Designing a minibinder against a Pooideae glutathione S-transferase

Target sequence: MAGKSDRLLRSNPVHKKVPVLLHDGRPVYESLIILNYLDDAFPDTPSLLPSDPYERSQARFWADYVDKKVYDCGTRLWKLKGEPHAQARAEMLEILKNLDGALGDKLFFGGDVFGFVDAAFAPFTSWFHSYEKYGEFSVAEVAPRVAAWAKRCGERESVAKSLYSPDKIYEFIGVLKKMHGVE

Starting binder: MEKLKKEKAFDDLVNAIETLAVLFMPADEPDDGDDDEEFYIEIPYPELGVILIFEGNPEEVKFLRLLFQ

Co-folded model of the target and the binder:
Amino acid sequence: MAGKSDRLLRSNPVHKKVPVLLHDGRPVYESLIILNYLDDAFPDTPSLLPSDPYERSQARFWADYVDKKVYDCGTRLWKLKGEPHAQARAEMLEILKNLDGALGDKLFFGGDVFGFVDAAFAPFTSWFHSYEKYGEFSVAEVAPRVAAWAKRCGERESVAKSLYSPDKIYEFIGVLKKMHGVE
Amino acid sequence: MEKLKKEKAFDDLVNAIETLAVLFMPADEPDDGDDDEEFYIEIPYPELGVILIFEGNPEEVKFLRLLFQ
Repeated sequence: MAGKSDRLLRSNPVHKKVPVLLHDGRPVYESLIILNYLDDAFPDTPSLLPSDPYERSQARFWADYVDKKVYDCGTRLWKLKGEPHAQARAEMLEILKNLDGALGDKLFFGGDVFGFVDAAFAPFTSWFHSYEKYGEFSVAEVAPRVAAWAKRCGERESVAKSLYSPDKIYEFIGVLKKMHGVE
Repeated sequence: MEKLKKEKAFDDLVNAIETLAVLFMPADEPDDGDDDEEFYIEIPYPELGVILIFEGNPEEVKFLRLLFQ
């Protein structure tokens, strides 16, 4: 279609490589914004966010915390060496302890149900193996409730269907290392 | 009648968004703005009337498809 605009297909001209959701031809950008949009747009599906305003703010905070911290710190674990690596390791341990505390005794971050924070964080569970190897730590040791939570998430069909295996993620990181000249 | 299919598609989409987003976040490669070809991964969810789209440079998308077939 010669008339189909590259701008329409590129649906996020500000952040070219983030996900885009098209709903009735209209774009929604950014993964957490998309998740919130889906919760609003499909009220006849089970809610991701709680109705209480304080609990909503906490869910949005922890999802944002994950989005801003986990990937970036995890990247530094495989990309850097020496002192910067030691700093990234210490930071990842702190991140995991904070998330472990936020989970507490709940089954999911959403309480008894899989919710907004769980949707943001569960994708990283297949990355834990790689973070453990490159960061030289154990998630189960540092954040035992998060480790148990990761297993519970993996028992959900939609989570299991969407996740790549830990070995595939490790292989993918190996490729990223070569692309960035780290190996 | 199709409420269960809609709920299943919703759950699938919810779990796909960040899973795929993190795979495309590592692209620190220089902007190749004079390259007219871009690779897209499009995942339709017809029960919801939405399409989830990821856009990357050709090498990223090609490689990820080979790894995660």

All structures and binding changes below were computed, not measured in the laboratory.

1. The mutant carrying binder edits E18N and E55T was predicted to bind about as tightly as the starting design. In the first helix, N18 kept the hydrogen bond to target S31, added one to the target backbone at A120, and removed a negative charge near target D67. T55 settled against target L8 and V18. Despite this favorable-looking chemistry, the start remained the working design.

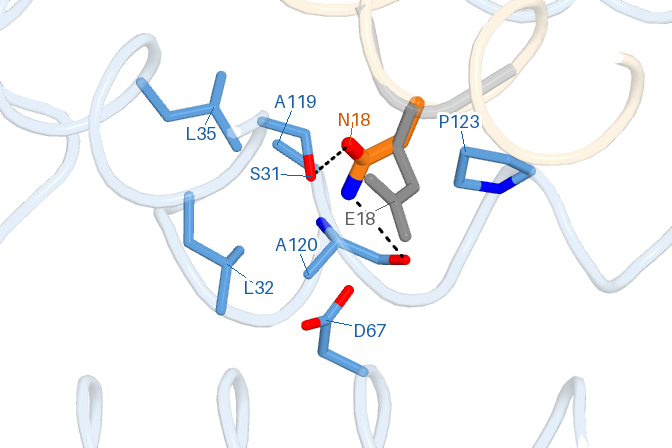
E18N near target S31, D67 and A120, with the old side chain gray, the new one orange and target residues blue. Each close-up shows one of several predicted models, with close polar atoms joined by dashes; some don't hold up in repeat predictions, and the text doesn't count them.

2. F10W with N15I left predicted binding essentially unchanged. W10 met the same target residues as F10: L38, F42, T45 and L48. I15 gained target P123 and L163 but gave up F114 and a backbone hydrogen bond to S162, while several nearby contacts lapsed. Gains and losses may have cancelled.

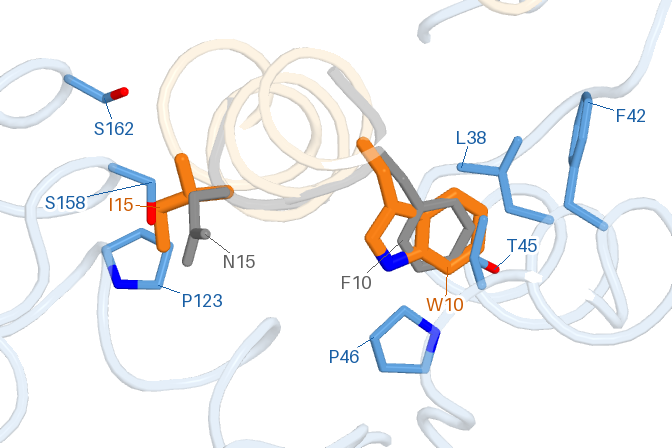
F10W and N15I with target L38, F42, P123 and S158.

3. With L13E and F68L, the binder was predicted to bind much more weakly. No reliable pose emerged, so the explanation rests on the old contacts. L13 had rested on target L21 and L38, where burying a carboxylate would probably be costly. F68, in the second helix, had covered target Y164 and K168. Either edit could have been responsible.

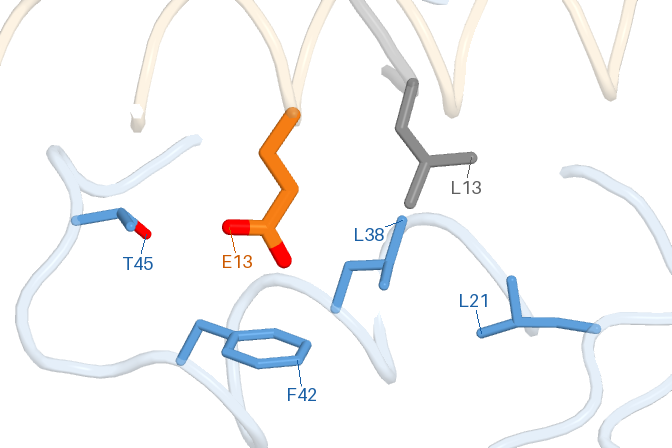
L13E, laid onto the earlier design's pose, beside target L21 and L38.

4. The N15M, L67F mutant was predicted to bind more tightly and became the working design. M15 retained contact with target F114, S158 and V159 and also reached P123 and L163, a largely nonpolar pocket suited to a flexible hydrophobic chain. F67 kept its backbone hydrogen bond to target K168 and now also lay against that residue, alongside E171 and F172. Better packing plausibly explained the gain, though neither edit was tested alone.

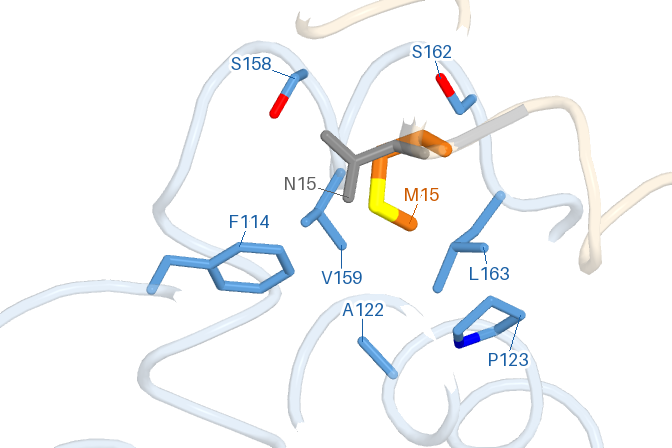
N15M among target F114, P123, V159 and L163.

5. V14P, Y40K and E42A together gave a mutant predicted to bind far more weakly. P14 still touched target L35, but proline lacks the amide hydrogen a helix needs, and binder K6, E7 and F10 each lost a contact. A disturbed first helix was a reasonable suspect, although the strand edits also removed contact with target S5 and, marginally, K4.

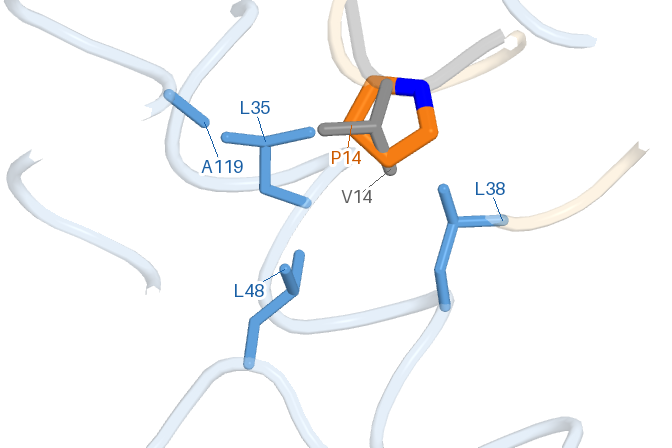
V14P beside target L35 and L48.

6. For P26L, I43V and I51M, predicted binding stayed about level. Unlike P26, L26 reached target Y71, W127, F172 and L176. Position 43 stayed off the interface, and M51 preserved the backbone pairing with target L22. The added hydrophobic contacts brought no evident benefit.

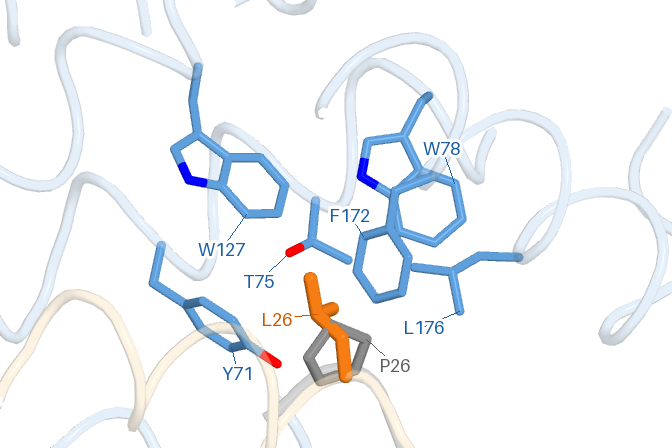
P26L among target Y71, W127, F172 and L176.

7. The mutant combining V14R, E18K and L64F was predicted to bind more weakly. R14 and K18 formed salt bridges with target D39 and D67, respectively. However, F64 lost the contact L64 had made with target F172, and binder K6 and V50 came away from target F42. Lost packing, or the cost of partly burying two long charged chains, may have outweighed the new ion pairs.

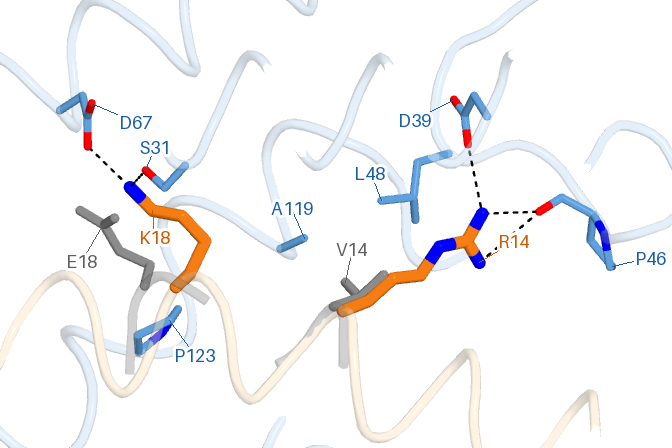
E18K and V14R with target S31, D39 and D67.

8. After D12P, I17N and F63Y, the binder was predicted to bind much more weakly, and it could not be placed with confidence. D12 had paired with target K161, I17 had lain on target S31, I34 and L35, and F63 had touched target F172 and V175. A helical proline and new polar groups at two hydrophobic contacts were all plausible causes.

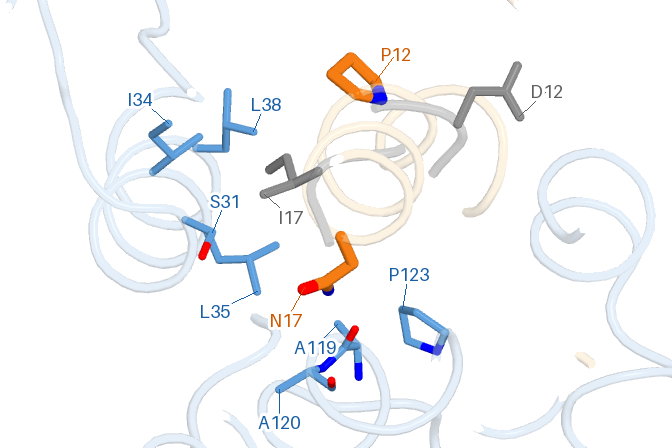
I17N and D12P, with target S31, I34 and L35.

9. L20V, E37S and E55K yielded a mutant predicted to bind more weakly. The shorter V20 touched target P19 instead of Y164, while binder F63 and L64 lost target V175 and F172. This suggested that L20 helped seat the second helix, but it was not changed alone. K55 reached target L8, and loop position 37 remained out of contact.

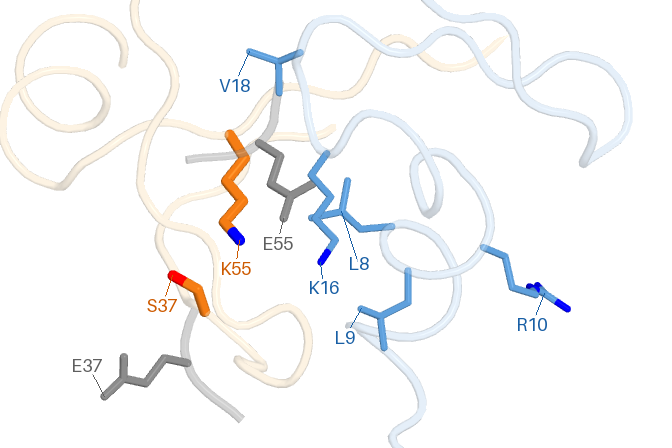
E55K and E37S, with target L8, K16 and V18.

10. V22Y plus D28N made no appreciable difference to predicted binding. V22 had sat among target Y71, F124 and W127. Tyrosine kept the first two and hydrogen-bonded to target D67 but lost W127, apparently an even exchange. N28 gave up only a glancing contact with target H180.

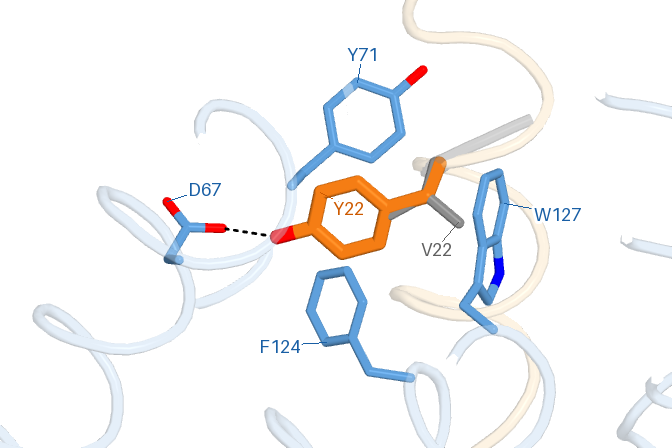
V22Y with target D67, Y71, F124 and W127.

11. Paired with P30A, V22Y was predicted to bind about as tightly as the working design. Y22 repeated its exchange of target W127 for D67. Loop position 30 stayed clear of the target, and new contacts from binder F24 and A27 to target K17 brought no net gain.

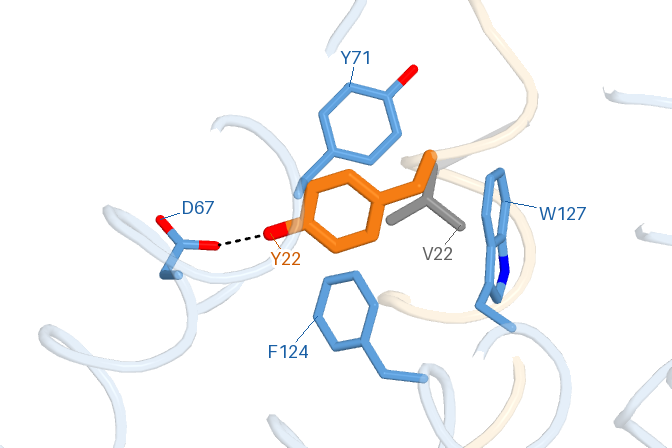
V22Y beside target D67, Y71 and F124.

12. E18N, P26A and E38I produced a mutant predicted to bind more tightly, and all three were carried forward. N18 again removed the like charge near target D67 and bonded to target S31 and A120. At the helix end, A26 touched target F172, and both its backbone and that of M25 hydrogen-bonded to target Y71. Binder D28 gained a salt bridge with target K17, while I38 made no lasting contact. Because E18N had been neutral in mutant 1, the gain may have needed the combination or the newer background.

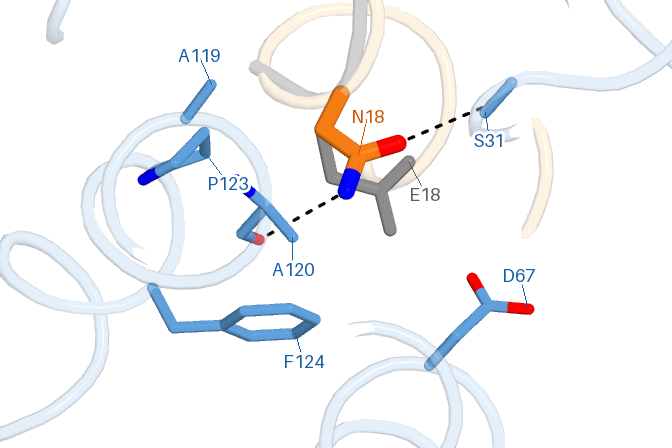
E18N with target S31, D67, A120 and P123.

13. The V22Y, I53V, V61L mutant matched the new working design in predicted binding. Y22 behaved as before, and position 61 stayed off the interface. In the second strand, V53 preserved both the backbone hydrogen bond to target V20 and the contact with target L22, so the smaller branched side chain seemed sufficient.

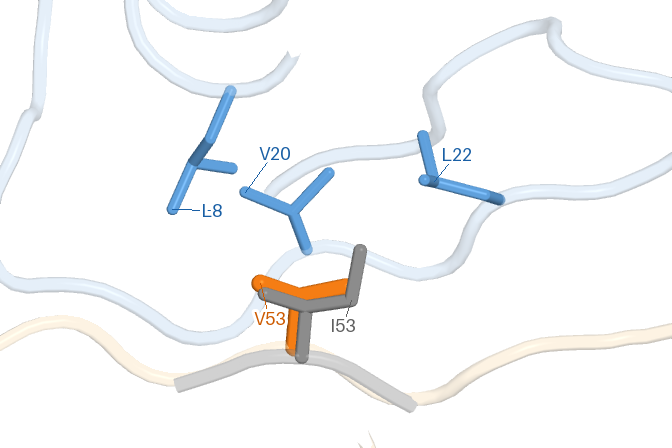
I53V beside target V20 and L22.

14. With A21G, I51T and E60S, predicted binding held steady. A21 had only grazed target P19 and S31, and the salt bridge from E60 to target K17 appeared dispensable. T51 still paired with target L22. That bond joins two backbones, which probably explains why isoleucine, methionine and threonine all served.

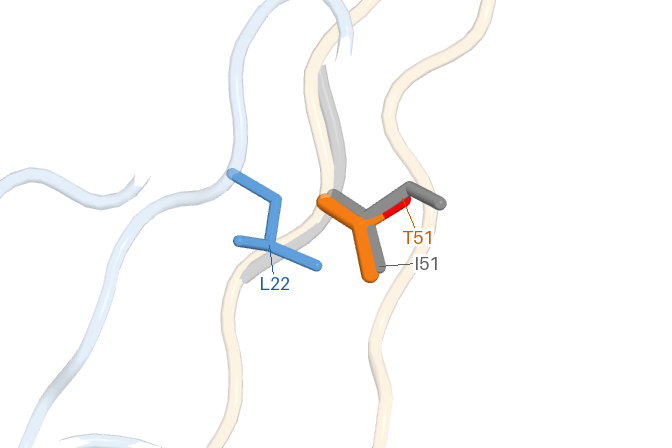
I51T beside target L22.

15. K6R and D11K had little effect on predicted binding. Near the start of the first helix, R6 maintained the salt bridge to target D44 but no longer rested on target F42. K11 brought a positive charge close to target R156 without an evident penalty, perhaps because water screened this edge of the interface.

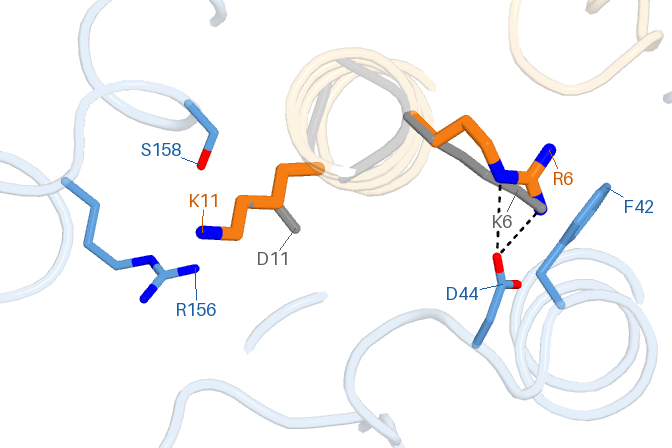
K6R and D11K with target F42, D44 and R156.

16. A mutant with Y40I, E55R and N57E was predicted to bind much like the working design. The original residues had only brushed the target, Y40 at G3, E55 at S11, N12 and K17, and N57 at K17. Just a faint contact between R55 and target K17 remained, so little seemed to depend on these positions.

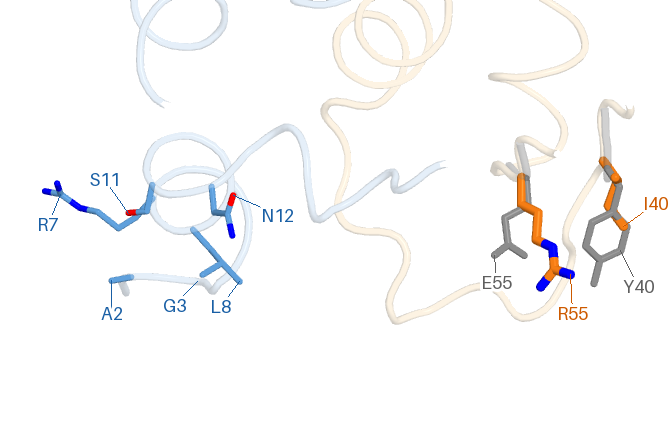
Y40I and E55R near target G3, S11 and N12.

17. The loop edits D35Q and I38M left the predicted strength of binding about the same. D35 had been marginally in reach of target K4, and neither replacement made a lasting contact, consistent with a loop that contributed little directly.

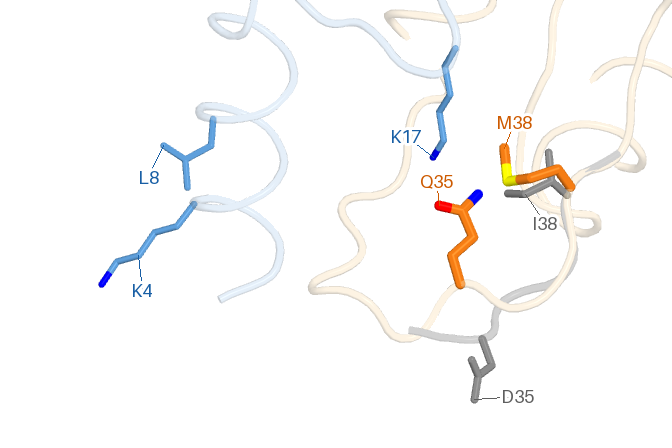
I38M and D35Q, with target K4, L8 and K17.

18. The M15Y, I38M, F68R mutant was predicted to bind far more weakly. Y15 lost target F114 and S158, and neighboring N18 shifted its hydrogen bond from target A120 to A119, suggesting an awkward fit for the rigid ring. R68 stayed on target Y164 but lost K168, I169 and F172. Since I38M had been tolerated in mutant 17, position 15, position 68 or both probably caused the drop.

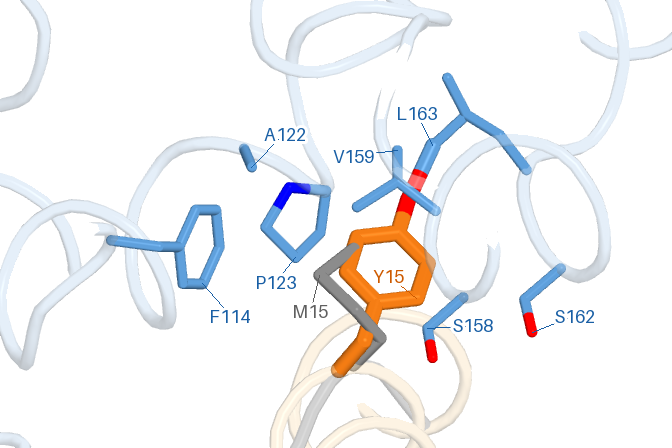
M15Y among target F114, P123, V159 and L163.

The best design was mutant 12, which differed from the start by N15M, E18N, P26A, E38I and L67F. It was predicted to bind much more tightly than the start, with a confidently modelled interface.

Final binder: MEKLKKEKAFDDLVMAINTLAVLFMAADEPDDGDDDEIFYIEIPYPELGVILIFEGNPEEVKFLRLFFQ

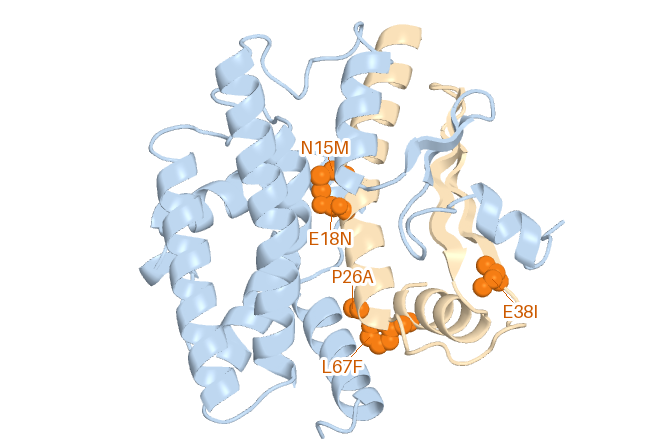
The final complex, with the target pale blue, the binder pale orange and side chains that differ from the start as orange spheres.

The predictions favored a first helix with a hydrophobic face: an aromatic residue at 10 against target L38 and F42, aliphatic residues at 13, 14 and 17 along target L21, I34 and L35, and methionine at 15 between target F114 and L163. Binder L20 also seemed worth keeping. The best combination placed neutral, hydrogen-bonding N18 near target S31 and D67, and small A26 by target Y71, while 22 accepted valine or tyrosine.

In the second helix, the predictions favored F63, L64, F67 and F68 covering the target surface around Y164 and F172. Strand positions 51 and 53 supplied backbone pairing with target L22 and V20 and tolerated the side-chain changes tried. Mutants predicted to bind more weakly carried prolines inside the first helix, polar or charged groups at hydrophobic contacts, tyrosine at 15, a shorter residue at 20, or replacements for L64 or F68, although these always came with other edits. Extra salt bridges did not reliably help, so the predictions favored preserving hydrophobic packing first.